The target is a protein annotated as phosphoribosylglycinamide formyltransferase, and the binder is a nanobody of 123 residues.

Target sequence: MTAAPVERLRALCLALPEVEERTSHGEPTWFAGSGRRARVFVTLSDHHHDDRLAFWCAAPGGAQERFVAEDPERYFRPPYVGHRGWLGVYLDGPAPDWRRIEGLVAQAHALVGPGG

Starting nanobody: QVQLVESGGGLVQAGGSLRLSCAASGRTSSIFTVGWFRQAPGKERESVAAIFWNGGPTHYADSVKGRFTISRDNSKNTVYLQMNSLKPEDTAVYYCAATRDFGGDGEEFYDYWGQGTQVTVSS

The site on the target combines strand residues (Arg22, Thr23, Ser24, Phe31, Val40, Thr43, Trp56) with loop residues (His25, Gly26, Gly35, Arg36, Ala38, His48, His49, Tyr80, Val81, Arg84, Trp86). All structures and outcomes here come from a structure prediction model and may not reflect real binding.

Numbering is sequential along each chain and follows no antibody scheme. Every edit is in the nanobody, and each mutant is built on and compared with the best design so far, called the reference.

## Mutant 1: T58S

T58S: a better predicted binder. The edit removes a methyl group in CDR2 and keeps the hydroxyl. The starting nanobody has no reliable placement on the target, whereas this mutant has one. Ser58 itself makes no lasting contact, so its effect is presumably indirect. The mutant becomes the reference.

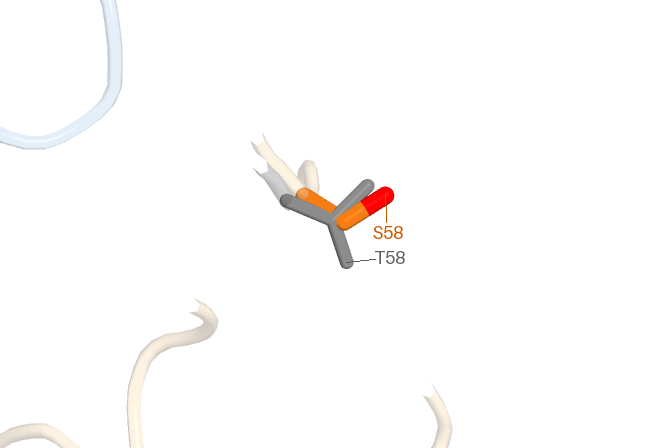
T58S, with the old side chain gray and the new one orange; target residues, blue in these close-ups, are too distant to be drawn. Here and below, any dashes link polar atoms that lie close in one sampled model; the description keeps to bonds found in a majority of the models.

## Mutant 2: F52K, H59N, R100V

Per the model, binding after F52K, H59N and R100V drops far below the reference. In CDR2, Phe52 rests against target His25 and Tyr80, and His59 against target His25 and Gly26. The backbone of CDR3's Arg100 hydrogen-bonds to target Arg84. The mutant cannot be placed reliably. Losing both rings around target His25 may be costly, but the edits cannot be judged separately.

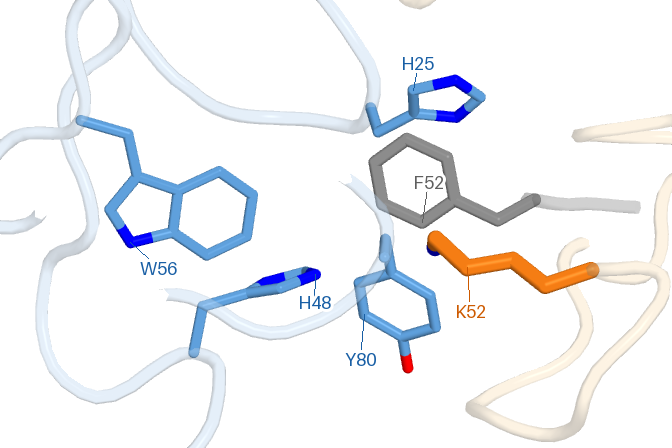
F52K with target His25, His48, Trp56 and Tyr80.

## Mutant 3: T33Y

For the T33Y mutant, we'd expect weaker binding than the reference's. Thr33 in CDR1 both hydrogen-bonds to target His25 and lies against it. Tyrosine also has a hydroxyl, but holds it much farther out, beyond a bulky ring. The binding mode becomes uncertain, which suggests that this spot suits a short polar side chain.

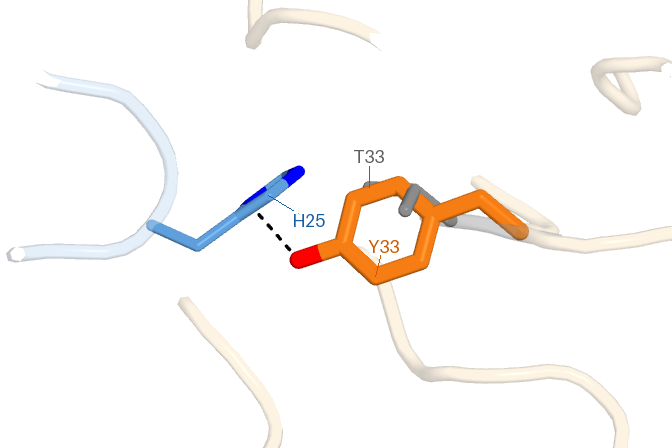
T33Y with target His25.

## Mutant 4: G55N, G106L, Y110R

G55N, G106L and Y110R: a much worse predicted binder. In the reference, CDR2's Gly55 grazes target Tyr80, while CDR3's Gly106 and Tyr110 graze target Arg22 and Arg36, respectively. The mutant has no settled orientation. Arg110 could be repelled by target Arg36, and replacing glycines could strain the loops, though neither effect is isolated.

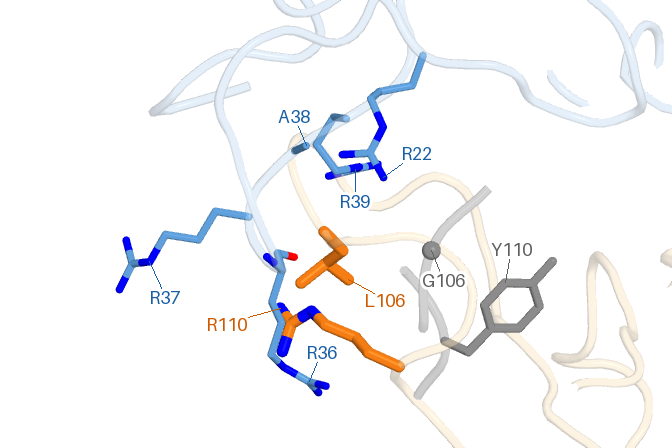
Y110R and G106L, laid onto the reference's pose, with target Arg22, Arg36, Arg37, Ala38 and Arg39.

## Mutant 5: F52Y

Per the model, binding after F52Y moves downward from the reference. The binder's Phe52 lies against target His25 and Tyr80. Tyrosine keeps the ring and adds only a hydroxyl, yet the complex is no longer well defined. The contacts do not explain why so small an addition is unfavorable in this background.

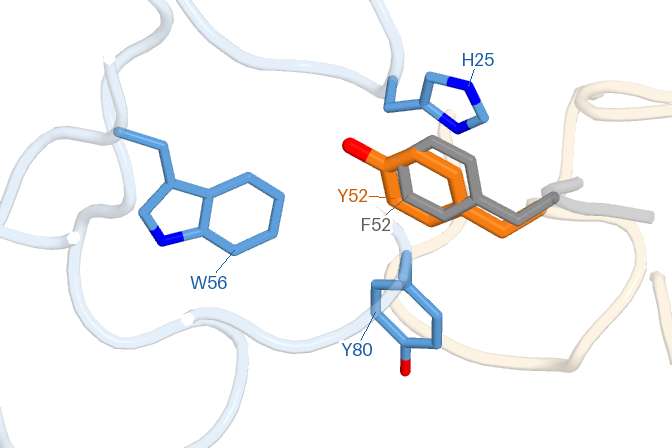
F52Y with target His25, Trp56 and Tyr80.

## Mutant 6: G55A, D101S, F109Y

With G55A, D101S and F109Y, we'd expect far weaker binding than the reference's. Gly55 sits at the edge of target Tyr80. In CDR3, Asp101 forms a salt bridge with target Arg39, and Phe109 nestles among target Arg22, Phe31 and Ala38. No dependable arrangement remains. Serine cannot supply the lost charge, but the added methyl at 55 and hydroxyl at 109 may also contribute.

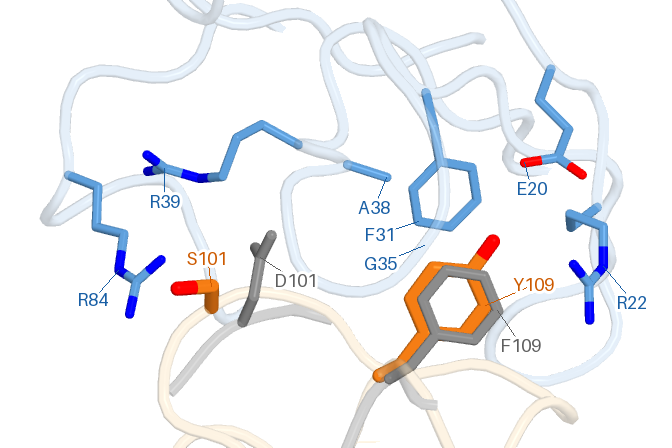
F109Y and D101S, laid onto the reference's pose, with target Glu20, Arg22, Phe31, Gly35, Ala38, Arg39 and Arg84.

## Mutant 7: G55Y, F102Y, F109E

G55Y, F102Y and F109E: a much worse binder in the prediction. CDR3's Phe102 fills a largely nonpolar pocket formed by target Val40, Thr43, Trp56, Val81 and Trp86, while its backbone hydrogen-bonds to target Ser24 and His25. The edits bring a hydroxyl to that pocket, a charge beside target Phe31 and a large ring beside target Tyr80. Any of these could explain why the model no longer settles on a complex.

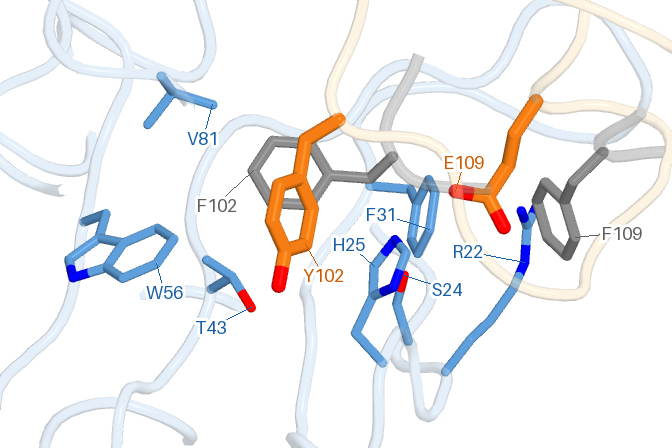
F102Y and F109E with target Arg22, Ser24, His25, Phe31, Thr43, Trp56 and Val81.

## Mutant 8: D105T

Per the model, binding after D105T falls steeply relative to the reference. Asp105 in CDR3 lies along target Arg22 and Thr23, forming a salt bridge with the arginine and a backbone-to-backbone hydrogen bond with the threonine. With Thr105, the docking becomes unreliable. The new residue is neutral and branches close to the backbone, so it probably upsets both the polar contacts and the fit along this strand.

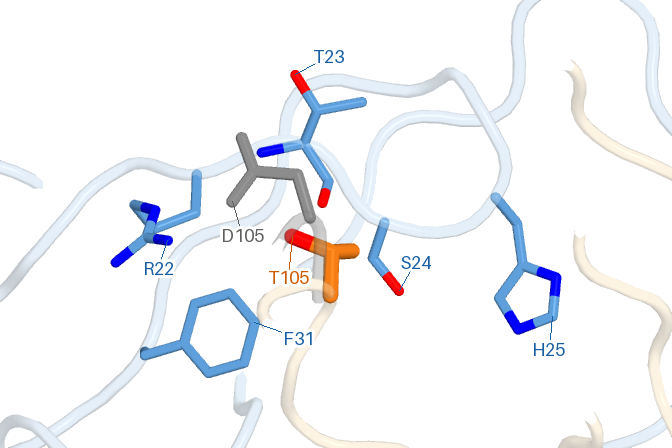
D105T, laid onto the reference's pose, with target Arg22, Thr23, Ser24, His25 and Phe31.

## Mutant 9: G103S, D105E, E108D

For the mutant with G103S, D105E and E108D, we'd expect much weaker binding than the reference's. In CDR3, the Gly103 backbone hydrogen-bonds to target Ser24. Asp105 and Glu108 both pair with target Arg22, and Glu108 also touches target Gly35. The edits preserve charge, yet the placement is lost. Charge alone is apparently insufficient: the reach of each acid, or the room left by glycine, seems to matter too.

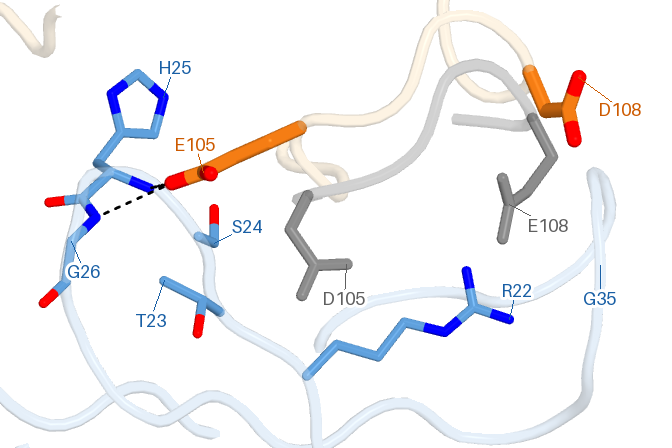
D105E and E108D with target Arg22, Thr23, Ser24, His25, Gly26 and Gly35.

## Mutant 10: G106Q

G106Q: a much worse predicted binder. The binder's Gly106 only brushes target Arg22, and with glutamine there the nanobody finds no clear position. A long neutral side chain may cost the loop some freedom while offering the arginine no opposite charge in return.

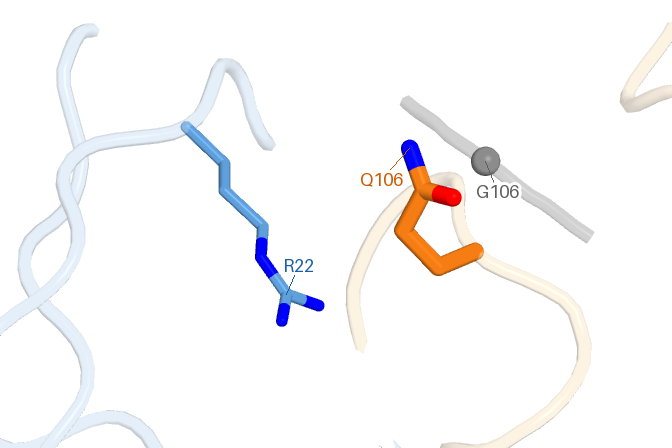
G106Q with target Arg22.

## Mutant 11: G104D

Per the model, binding after G104D moves sharply downward from the reference. Gly104 in CDR3 passes lightly over target Thr23, Ser24 and Phe31. With aspartate there, the interface is unresolved. Light contact need not mean spare room, and a carboxylate probably fits poorly between the loop and the target's strand and phenyl ring.

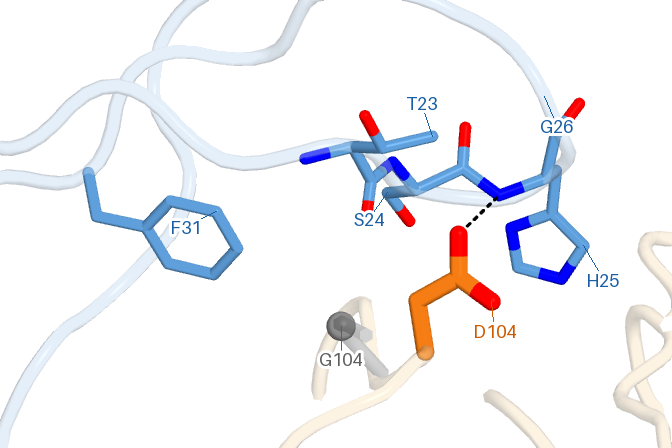
G104D with target Thr23, Ser24, His25, Gly26 and Phe31.

## Mutant 12: D105H

For the D105H mutant, we'd expect binding far weaker than the reference's. A larger, mostly neutral ring replaces the carboxylate that lies against target Arg22 and Thr23, and no trustworthy complex emerges. Taken with the threonine and glutamate mutants, this suggests that binder position 105 needs both the compact shape and the acidic group of aspartate.

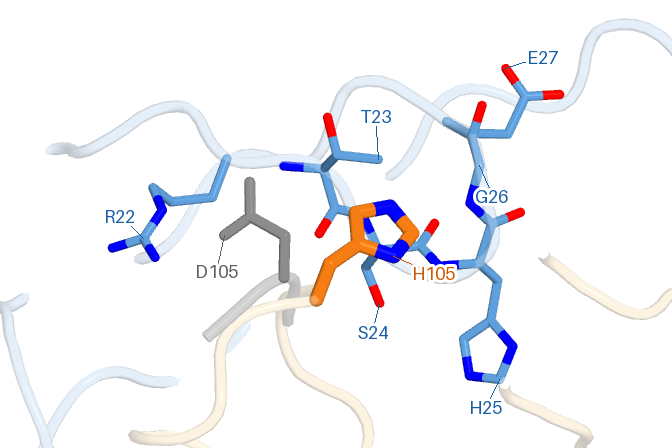
D105H, laid onto the reference's pose, with target Arg22, Thr23, Ser24, His25, Gly26 and Glu27.

## Mutant 13: G55N, F109Y, Y110F

G55N, F109Y and Y110F: a worse predicted binder. A hydroxyl effectively moves from binder position 110, at the fringe near target Arg36, to position 109, among target Arg22, Phe31 and Ala38. Meanwhile, asparagine replaces the glycine beside target Tyr80. The orientation becomes doubtful. The loss is smaller than in the earlier mutants carrying G55N or F109Y, but no single edit can be blamed.

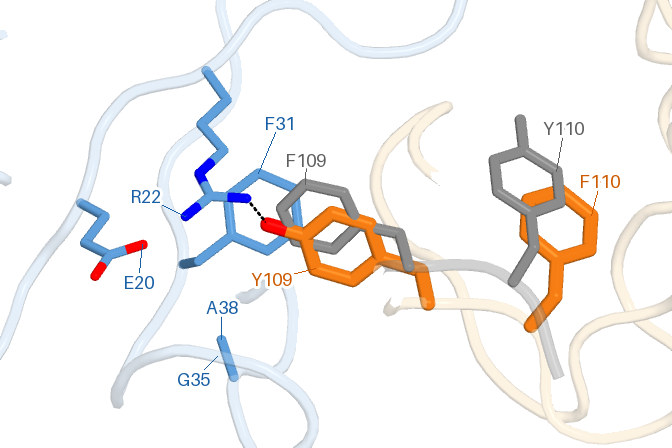
F109Y and Y110F with target Glu20, Arg22, Phe31, Gly35 and Ala38.

## Mutant 14: D101A, F102Y, D111L

Per the model, D101A, F102Y and D111L take binding far below the reference. CDR3's Asp101 and Asp111 form salt bridges with target Arg39 and Arg36, respectively, and neither replacement can do so. Tyr102 again brings a hydroxyl to the nonpolar pocket. The mutant lacks a credible placement, plausibly through some mix of lost attraction and poor pocket fit.

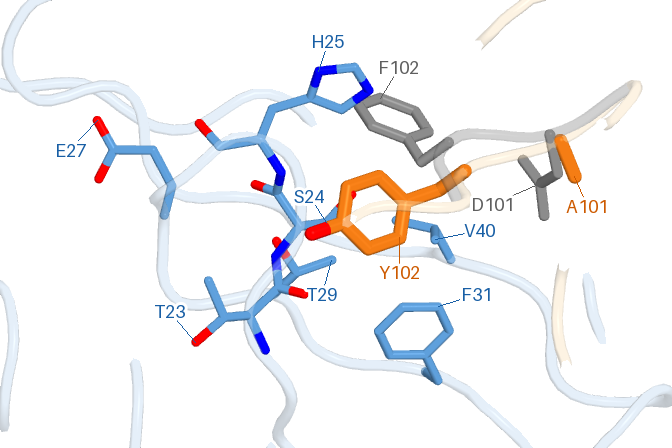
F102Y and D101A, laid onto the reference's pose, with target Thr23, Ser24, His25, Glu27, Thr29, Phe31 and Val40.

## Mutant 15: F109L

For the F109L mutant, we'd expect weaker binding than the reference's. The binder's Phe109 presents a flat ring to target Arg22, Phe31 and Ala38. Leucine is also hydrophobic, but leaves the binding mode unclear. The inference is that shape counts here, since an aromatic face can lie against an arginine or another ring as a branched chain cannot.

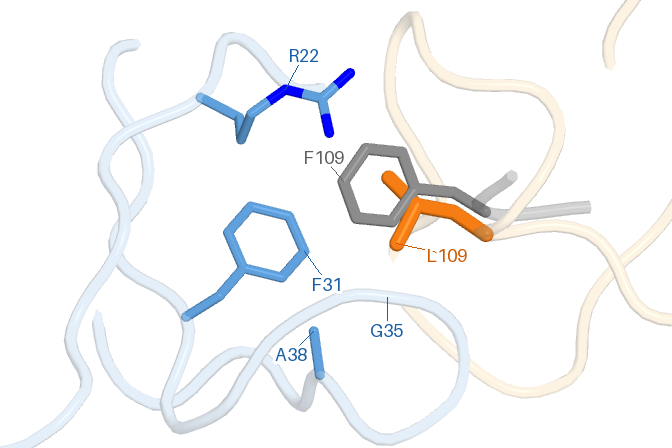
F109L with target Arg22, Phe31, Gly35 and Ala38.

## Mutant 16: G56I

G56I: a much worse predicted binder. Gly56 in CDR2 makes only glancing contact with target Tyr80, and the isoleucine mutant cannot be positioned with confidence. Glycine permits backbone angles that are unfavorable for a branched residue, so the edit may distort the turn or crowd the target's ring.

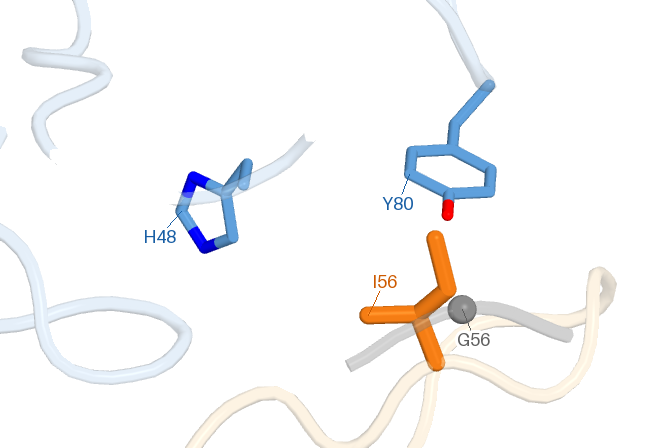
G56I, laid onto the reference's pose, with target His48 and Tyr80.

## Mutant 17: F52Y, F102L, G106E

Per the model, binding after F52Y, F102L and G106E moves far upward from the reference. Tyr52 keeps the contacts with target His25 and Tyr80 and also reaches target His49. Leu102 sits against target Val40, Val81 and Trp86, giving up phenylalanine's contacts with target Thr43 and Trp56 and its backbone bonds to Ser24 and His25. Glu106 forms a salt bridge with target Arg22, which glycine only brushed.

The rest of the interface adjusts. Asp105 loses its salt bridge with target Arg22 and gains a hydrogen bond to target Thr23. Asp101 pairs with target Arg84, which loses its bond to the Arg100 backbone. The Gly55 backbone now hydrogen-bonds to target Tyr80, while Pro57 stops packing against that ring.

Glutamine at 106 was unfavorable despite its similar size, which hints that the charge is useful. F52Y was unfavorable alone, so its effect either depends on its partners or is outweighed by them. The credit belongs to the combination, and this mutant becomes the reference.

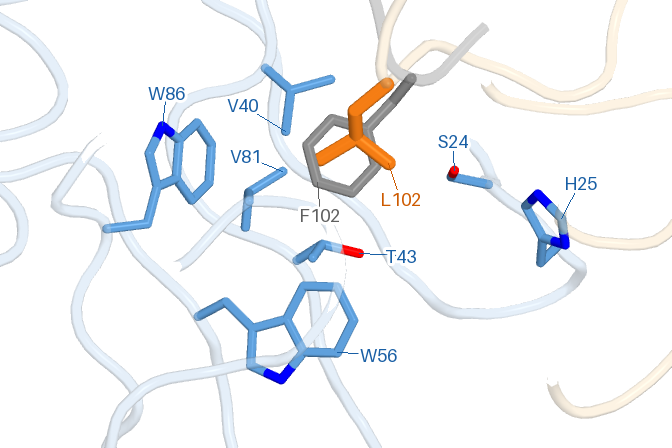
F102L with target Ser24, His25, Val40, Thr43, Trp56, Val81 and Trp86.

## Mutant 18: Y52I, S58L, L102Y

With Y52I, S58L and L102Y, we'd expect much weaker binding than the reference's. Ile52 removes the ring that meets target His25, His49 and Tyr80. Leu58 adds bulk where serine skims target His48, and Tyr102 replaces the leucine in the pocket. The complex becomes ill-defined. Every mutant with Tyr102 has fared badly, consistent with a pocket that disfavors a hydroxyl, although other edits have always been present.

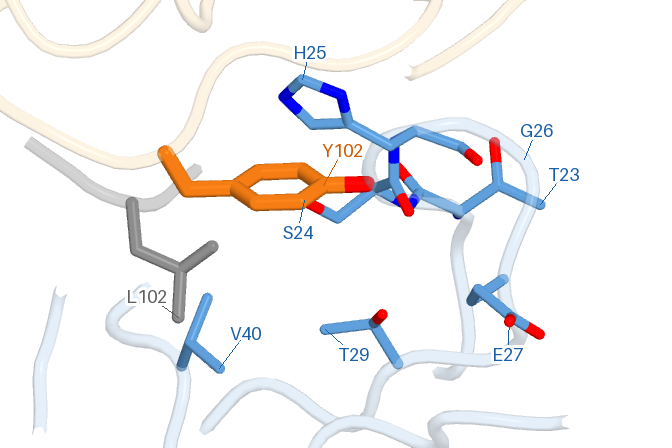
L102Y, laid onto the reference's pose, with target Thr23, Ser24, His25, Gly26, Glu27, Thr29 and Val40.

## Mutant 19: T99Q

T99Q: a better predicted binder. Neither threonine nor glutamine at this position near the start of CDR3 keeps in contact with the target, so the contacts do not explain the gain. An effect on the loop's conformation is one possibility. The mutant becomes the reference.

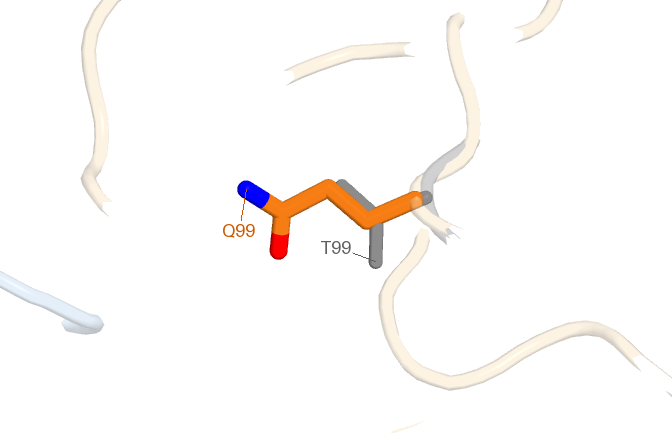
T99Q, with no target residue near enough to be drawn.

## What the target asks of a binder

The best design is mutant 19, which carries F52Y, T58S, T99Q, F102L and G106E. It has a confidently modelled interface and is predicted to bind far better than the starting nanobody.

Final sequence: QVQLVESGGGLVQAGGSLRLSCAASGRTSSIFTVGWFRQAPGKERESVAAIYWNGGPSHYADSVKGRFTISRDNSKNTVYLQMNSLKPEDTAVYYCAAQRDLGGDEEEFYDYWGQGTQVTVSS

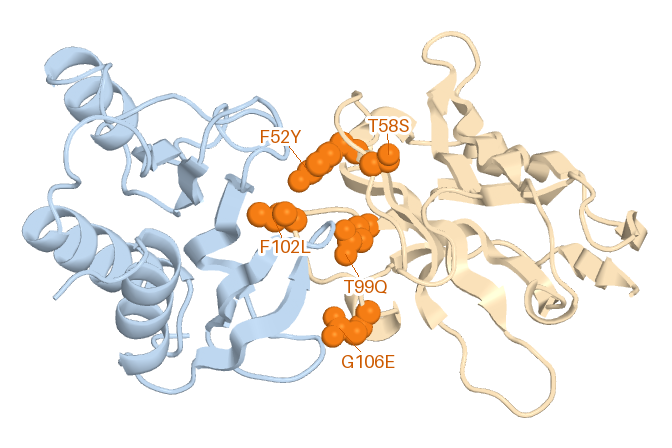
The final complex, with the target pale blue, the binder pale orange and the side chains that differ from the start as orange spheres.

The predictions favor a CDR3 that offers acids to the target's arginines: Glu106 and Glu108 to Arg22, and Asp101 to Arg84. The loop also follows the target's strand closely. The Gly103 backbone bonds to target Ser24, Gly104 stays small, and Asp105 hydrogen-bonds to target Thr23 and the backbone of His25 and Gly26. Hydrophobic anchoring comes from Leu102, against target Val40, Val81 and Trp86, and from the ring of Phe109, against target Arg22 and Phe31.

In CDR1 and CDR2, the predictions favor the short, polar Thr33 and the rings of Tyr52 and His59 around target His25, with Tyr52 succeeding only alongside Leu102 and Glu106. Phe32 covers target Tyr80 and Val81, the Gly55 backbone bonds to target Tyr80, and Pro57 meets target His48 and His49. Ser58 and Gln99 appear to help indirectly.

Single edits argue against a bulky ring at binder position 33, isoleucine at 56, an acid at 104, threonine or histidine at 105, glutamine at 106 and leucine at 109. Combined edits suggest, less firmly, avoiding tyrosine at 102, side chains at 55, loss of the ring at 52 and removal of the acids that face the target's arginines.